# A minibinder against a metal-binding protein

Target, a metal-binding protein: MDACLDYLRENGAEPALVIDPHAVVTAPWTTFKCQFGCEHFGKNHCCPPEAPDYTRTRAVLDSFSTGILFRVHHWNATAMAAEGARRLFLDGYYKALAFGSGPCKLCPSCAPEGCRFPGRAIPAMEACGIDVFATARAHGLEVRTLRVLGEERNHFGLILVE

Starting binder: QKPALPPGASKEDRRKYYAIMNDHHEVYMAQGEDAAKKRFLANLKESGIADYSDKDLEDAYADFYRRFIAQ

A model of the two together, with the target as the first chain:
């Protein structure tokens, strides 16, 4: 697990935290907002309705004892989460799973007949029913910007370890 | 060992670097790899994060590419 944390931190995770997945907040409204507020709904394999609903996600989260929540201020959170999970699997964490941030950004447009990168594409936390901001706040992470010093992006990833 | 972001970099310098990464991604998706690399090198050179030689800039891009693009 330490190698995964090092990988995340070396690639811009500020922070990477070991968490209890039971403390991850789920809600039914996250996918509702995605369905009606997101132009990607139904247009790729990592968005609703293709992603699991919040009740399925809750069951998955509750089946793990250890997770990693991380934040980056750059675009690559989803690929880092997927790579972190791959590294954990190769280290013997056979259940390792990952959730990303925002729509998949691996291709300029998603292939409607099948994912071009099925091992690297993962669903976004909100698309799976995770309340990202409530989860971040529960772990002491401030997610709003009060200063006009340039655009600050907050992208989160979640990796379920074991 | 020529990272674009030196160890122990300030919060301001980290934010500059992340902005450079985000700009590269936007140009990459819109205009392709050659245009994105040119922007990355120019933005990093003008950033003030460090005093980069031309070799330092190429080394920084190669490391960035390996970590975020080639994977």

All structures and binding effects described here were predicted by computation, not measured in a laboratory.

## Outer positions on the binder

Step 1 put arginine in place of the binder's Tyr28 and alanine in place of its Glu46. Predicted effect, with the starting design as the reference: favorable for binding. Neither old residue had a steady contact with the target. Arg28, on helix 1, just grazed the target's Trp75, while Ala46, on helix 2, made no lasting contact. The binder's Phe68 also came to rest against Trp75. Better coverage of that ring may have helped, though neither swap could be credited alone. The pair became part of the reference.

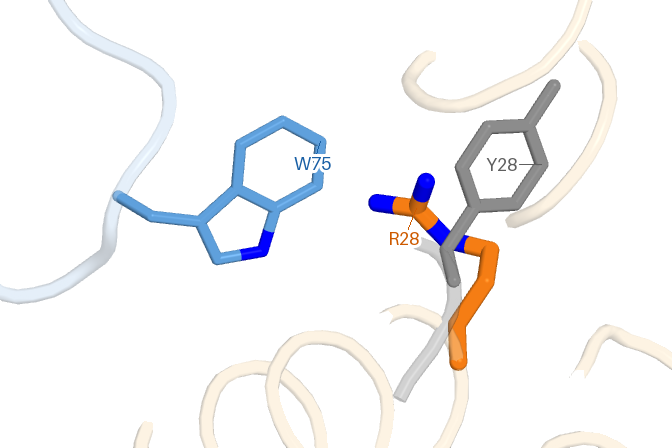
Arginine in place of Tyr28 near the target's Trp75, with the old side chain gray, the new one orange and target residues blue. These views use one predicted model apiece and draw its polar contacts as dashes; the text goes by what most predictions agree on, which may be fewer bonds.

Step 2 tried glutamate in place of Asp59 on the binder's helix 3. Judged against the reference, it conferred essentially no change in predicted binding. The swap kept the charge, and neither side chain engaged the target. The reference stood.

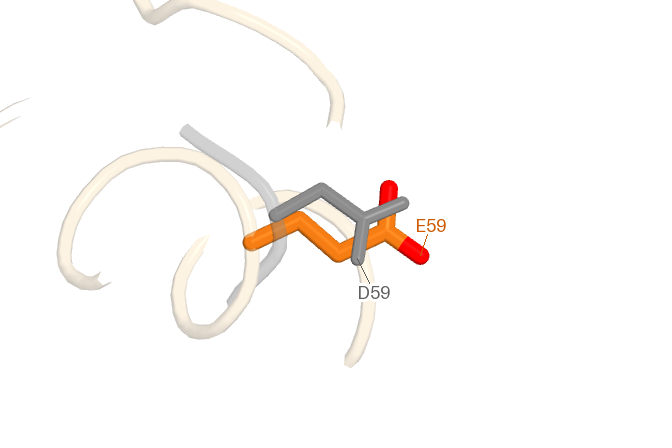
Glutamate in place of Asp59, with no target residue close enough to draw.

Step 3 combined tryptophan in place of the binder's Met21 with leucine in place of its Gln71. In this variant, the modelled bond with the target was far weaker than in the reference, and the binder could not be placed reliably. Met21 had lain against the target's His74, whereas the terminal Gln71 only brushed the target's Tyr7 and Arg120. A rigid indole may not have fitted where flexible methionine did, but leucine could have contributed. Both were dropped.

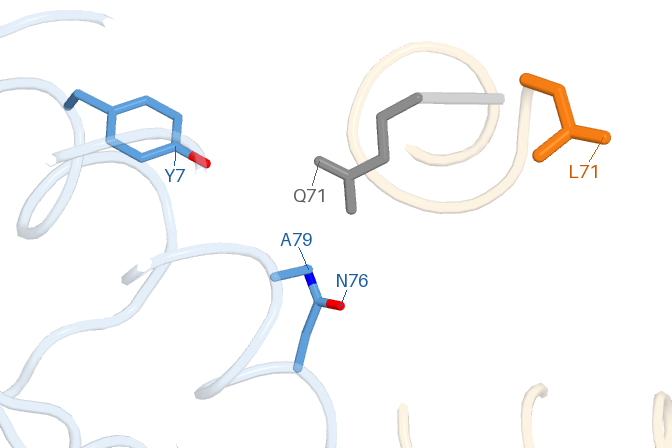
Leucine in place of Gln71, overlaid on the earlier pose near the target's Tyr7, Asn76 and Ala79.

## Asn11 and the His73–Asn76 loop of the target

Step 4 introduced glutamine in place of the binder's Asn22 and isoleucine in place of its Arg67. What we saw was much looser predicted binding, with no dependable binding mode. Asn22 had hydrogen-bonded to the target's backbone at His73 and Trp75, and also to its Arg153, while nestling against His74. Arg67 had hydrogen-bonded to the target's Asn11. Backbone partners demand precise geometry, so glutamine may have overreached, and isoleucine had no polar group to offer. Neither was kept.

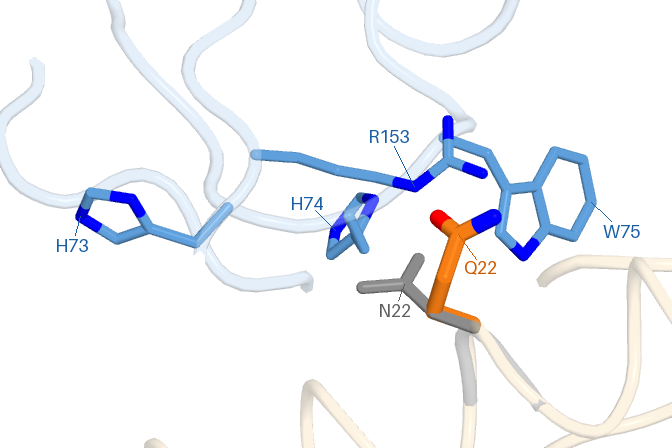
Glutamine in place of Asn22, overlaid on the earlier pose beside the target's His73, His74, Trp75 and Arg153.

In step 5, histidine in place of Tyr18 and tyrosine in place of Phe68, within the binder's binding region, strongly disfavored predicted binding. The complex became uncertain, and the pair was discarded. Tyr18 had covered the target's Gly12, Glu14, His73 and His74, with a hydrogen bond to Glu14. Phe68 had leaned on the target's Asn11, Trp75 and Asn76. Both swaps kept an aromatic ring, which suggested that size or polarity also mattered at one or both sites.

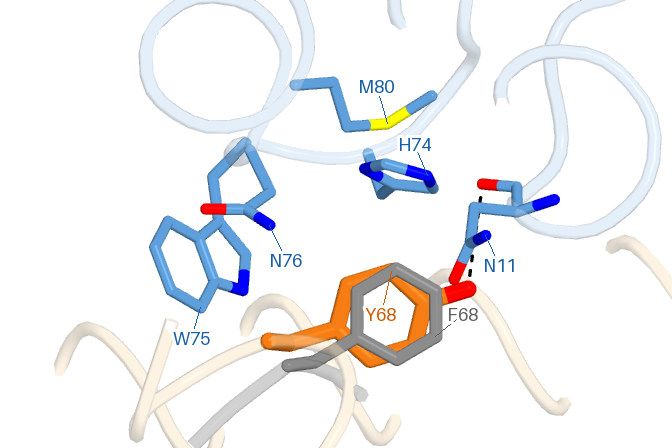
Tyrosine in place of Phe68 among the target's Asn11, His74, Trp75, Asn76 and Met80.

Step 6 put leucine in place of Arg67 and isoleucine in place of Phe68 on the binder's helix 3. Predicted effect: highly unfavorable for binding. No trustworthy arrangement emerged, and the reference was retained. Leucine could not supply the hydrogen bond to the target's Asn11, and branched isoleucine lacked the flat face that had met Asn11, Trp75 and Asn76. Greasy side chains alone apparently did not satisfy this partly polar patch.

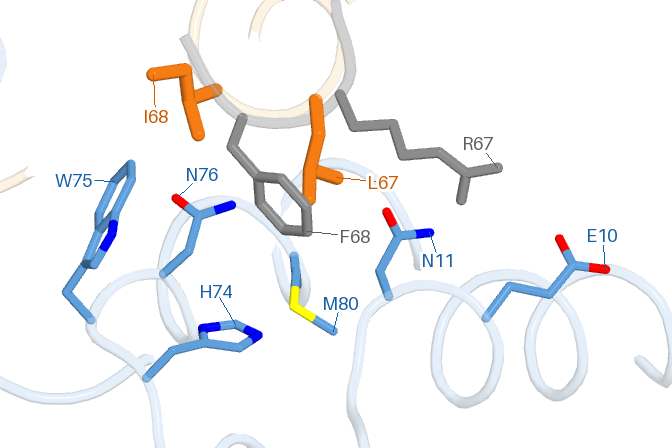
Leucine in place of Arg67 and isoleucine in place of Phe68, overlaid on the earlier pose near the target's Glu10, Asn11, Trp75 and Asn76.

Step 7 paired glutamate in place of the binder's Arg28 with phenylalanine in place of its Ile69. Judged against the reference, they conferred greatly diminished predicted binding, leaving the binder's position unresolved. Both old residues had met the target's Trp75, Ile69 closely and Arg28 lightly. A bulkier ring may have crowded the indole, or a negative charge may have suited its electron-rich face poorly. Both swaps were set aside.

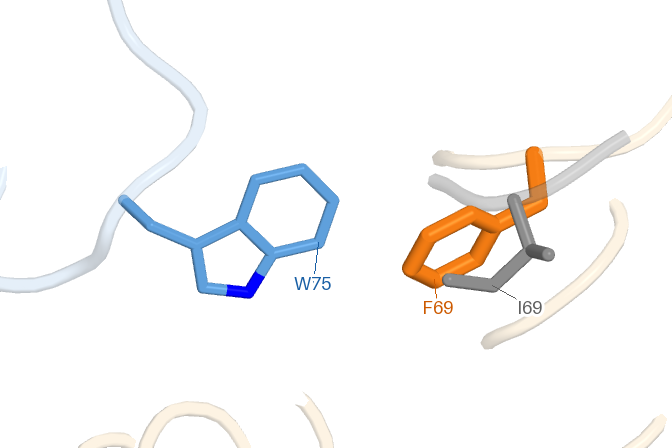
Phenylalanine in place of Ile69, overlaid on the earlier pose beside the target's Trp75.

In step 8, the binder carried leucine in place of Asn22 and aspartate in place of Glu26. Its modelled bond with the target was far weaker than the reference's, without a credible docking, and it went no further. Leucine resembles asparagine in shape but cannot make side-chain hydrogen bonds to the target's backbone at His73 and Trp75. Glu26 had formed a salt bridge with the target's Arg153, which the shorter aspartate might have strained.

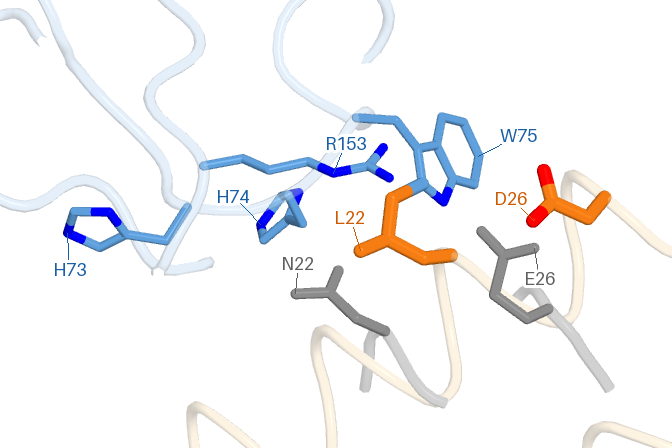
Leucine in place of Asn22 and aspartate in place of Glu26 near the target's His73, His74, Trp75 and Arg153.

## Charges and rings on the binder's face

Step 9 introduced leucine in place of Arg15 and alanine in place of His25 on the binder's helix 1. We saw much looser predicted binding and no well-defined complex. Arg15 had formed a salt bridge with the target's Glu152, and His25 had rested on the target's Trp75. One swap removed a charge and the other a ring, so either could have been responsible. The reference was unchanged.

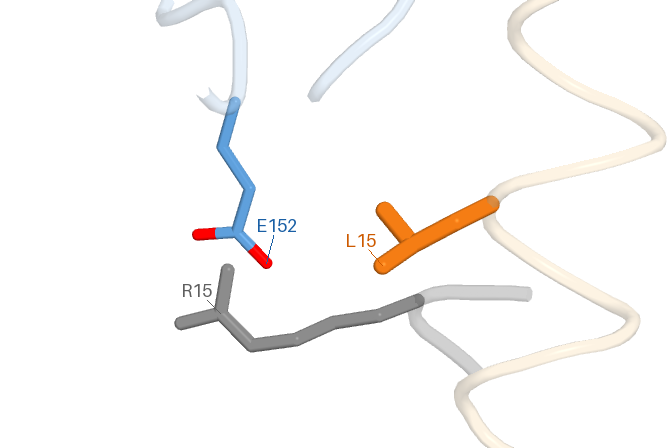
Leucine in place of Arg15 near the target's Glu152.

In step 10, phenylalanine in place of the binder's Tyr18, together with aspartate in place of its Glu26, strongly disfavored predicted binding. Here the contacts could still be read. Asp26 kept the salt bridge to the target's Arg153. Phe18 still touched the target's Gly12, His73 and His74, but lost all contact with Glu14, including the hydrogen bond. The missing hydroxyl was thus the likelier cause, although it was not tested alone. Neither swap was carried forward.

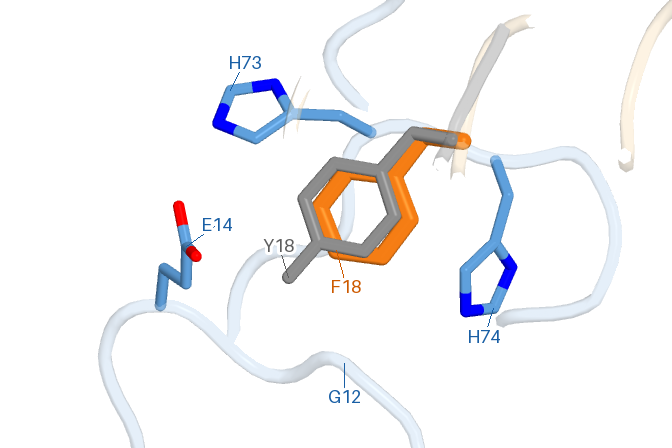
Phenylalanine in place of Tyr18 beside the target's Gly12, Glu14, His73 and His74.

Step 11 made a single swap, asparagine in place of the binder's Phe68. Predicted effect: highly unfavorable for binding. The binder had no reliable placement, and phenylalanine stayed. This time the loss belonged to position 68 alone. Although the target's Asn11 and Asn76 are polar, a small amide probably could not replace the broad nonpolar ring that had lain against them and Trp75.

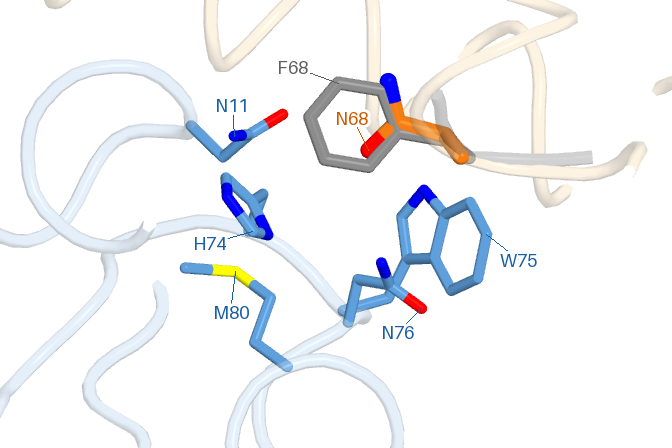
Asparagine in place of Phe68, overlaid on the earlier pose among the target's Asn11, His74, Trp75, Asn76 and Met80.

## The binder's N-terminal region

Step 12 tried serine in place of Asp13 on the binder's helix 1. Judged against the reference, it conferred improved predicted binding and was adopted. Neither residue touched the target steadily, so the contacts did not explain the gain.

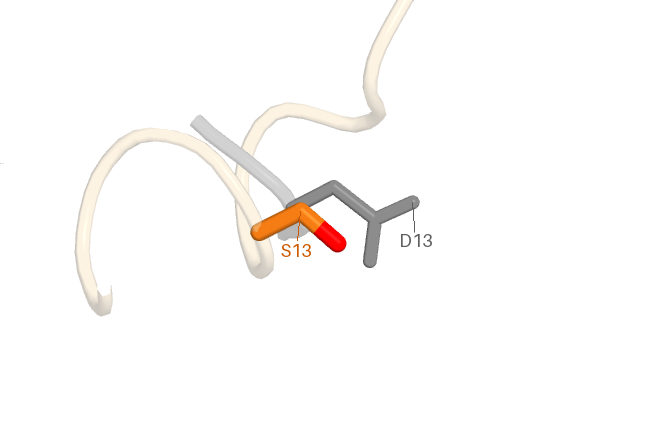
Serine in place of Asp13, with no target residue within drawing distance.

Step 13 combined phenylalanine in place of the binder's Lys2 with phenylalanine in place of its Tyr17. In this variant, the modelled bond with the target was stronger than in the reference. Lys2 had made no stable contact, but Phe2 settled onto the target's Asn11 and Gly12. Glycine leaves backbone exposed, which can suit a flat ring. Position 17 had no steady contact before or after. The binder's Arg67 gained a hydrogen bond to the target's Glu10 backbone, while Phe68 lost touch with Trp75. Phe2 was the more plausible contributor, and both swaps entered the reference.

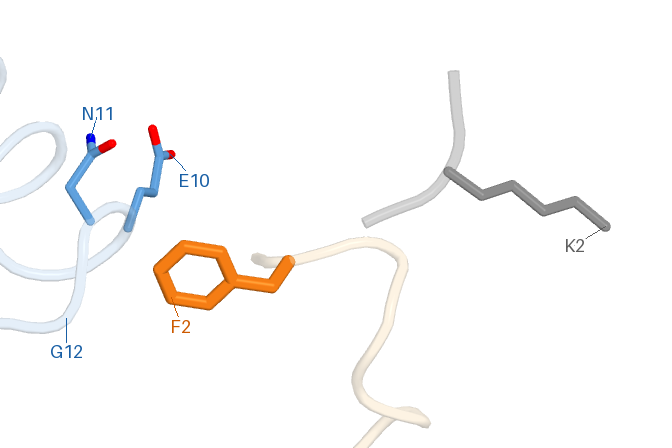
Phenylalanine in place of Lys2 near the target's Glu10, Asn11 and Gly12, with the old binder overlaid on the new pose.

## Around the binder's Asn22

Step 14 introduced serine in place of the binder's Asn22 and tyrosine in place of its Phe68. What followed was much looser predicted binding and an uncertain complex, so neither was kept. Serine can hydrogen-bond, but was probably too short to span the target's backbone at His73 and Trp75. Tyrosine added a hydroxyl where Phe68 had met the target's Asn11 and Asn76, possibly crowding that site.

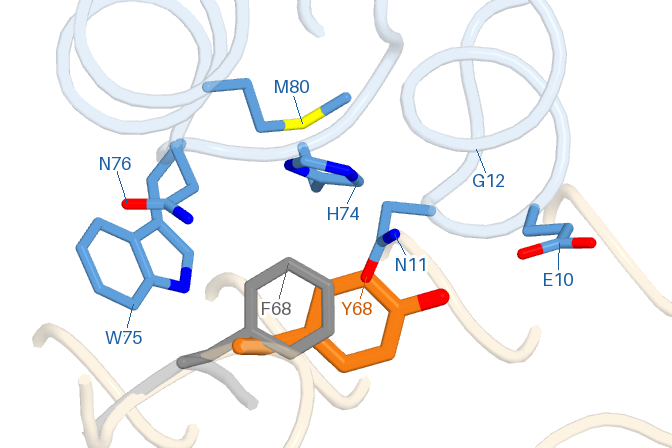
Tyrosine in place of Phe68, overlaid on the earlier pose near the target's Asn11, Trp75, Asn76 and Met80.

In step 15, methionine in place of Arg14 and arginine in place of Asn22, on the binder's helix 1, strongly disfavored predicted binding. No convincing arrangement was found, and the reference held. Methionine could not reproduce Arg14's salt bridge with the target's Glu14. Arg22 put a long, positive side chain where a compact amide had bonded to the target's backbone, and may have been repelled by the target's Arg153.

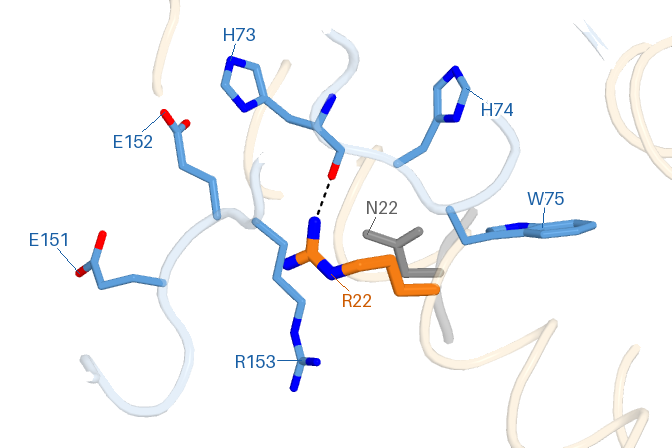
Arginine in place of Asn22 near the target's His73, His74, Trp75, Glu152 and Arg153.

Step 16 put leucine in place of the binder's Asn22 and phenylalanine in place of its His25. Predicted effect: highly unfavorable for binding. The binder's placement was again doubtful, and both were dropped. Phenylalanine might have followed His25 in lying against the target's Trp75, but leucine could not supply Asn22's hydrogen bonds to the target's backbone. With both changed, the tolerance of position 25 remained unknown.

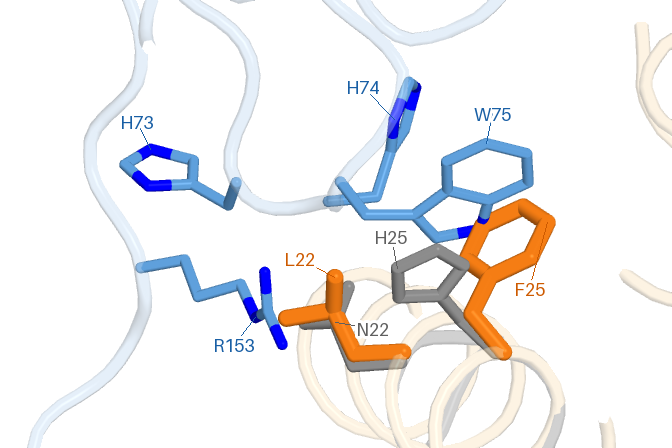
Leucine in place of Asn22 and phenylalanine in place of His25, overlaid on the earlier pose beside the target's His73, His74, Trp75 and Arg153.

## The binder's N-terminal loop

Step 17 tried tyrosine in place of the binder's Phe2. Judged against the reference, it conferred greatly diminished predicted binding and was not adopted. Phe2 had covered the target's Asn11 and Gly12, whereas Tyr2 made no steady contact. The binder's Arg15 also stopped pressing against the target's Glu152. New contacts with the target's Trp75, from Phe68 and a backbone hydrogen bond from Met21, did not compensate. The added hydroxyl may have lacked room or a partner, displacing the ring.

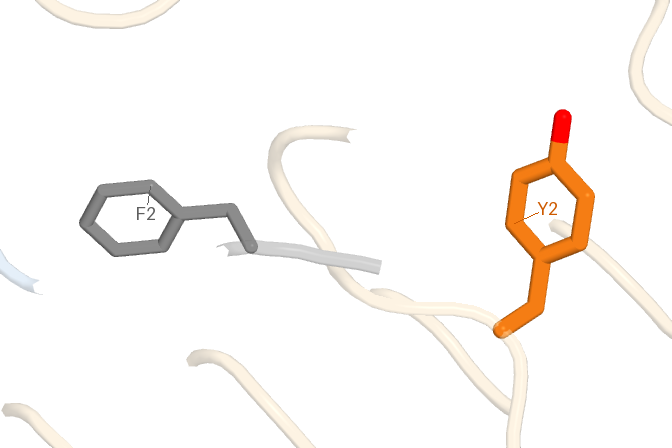
Tyrosine in place of Phe2, with the old binder overlaid on the new pose and no target residue close enough to draw.

## What the target wants from a binder

The best design was the reference established in step 13: QFPALPPGASKESRRKFYAIMNDHHEVRMAQGEDAAKKRFLANLKASGIADYSDKDLEDAYADFYRRFIAQ

It differed from the start at Phe2, Ser13, Phe17, Arg28 and Ala46. Its predicted binding was far better, and its interface was modelled with confidence.

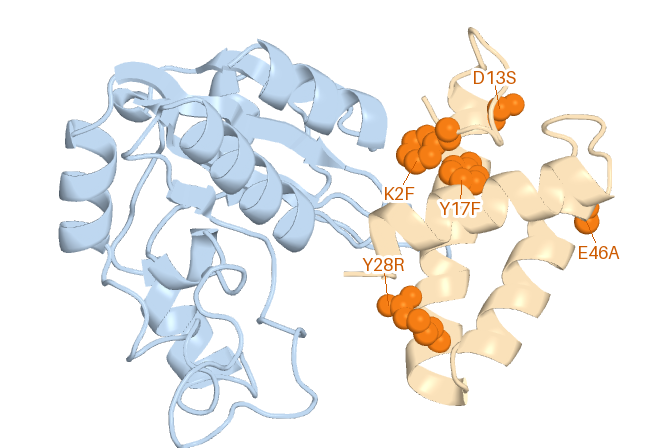
The final complex, with the target pale blue, the binder pale orange and side chains that differ from the start as orange spheres.

On the binder's helix 1, the predictions favored Asn22, a compact amide matched to the target's backbone at His73 and Trp75, and Tyr18, a ring with a hydroxyl for the target's Glu14. Complementary charges surrounded them: Arg14 and Arg15 faced the target's Glu14, Arg15 also reached Glu152, and Glu26 paired with Arg153. The binder's Met21 covered the target's His74, while His25 and Ile69 covered Trp75. Most of these roles were inferred from contacts and paired swaps.

Around the target's Asn11, the predictions favored phenylalanine at binder positions 2 and 68, the preferences best supported by single swaps, with Arg67 donating hydrogen bonds to Asn11 and the Glu10 backbone. They argued against tyrosine at position 2 and asparagine at 68 and, less directly, against replacing Asn22, removing Tyr18's hydroxyl, or exchanging the contacting arginines for nonpolar residues. Every predicted gain came from keeping the established contact residues and changing positions that had not yet engaged the target.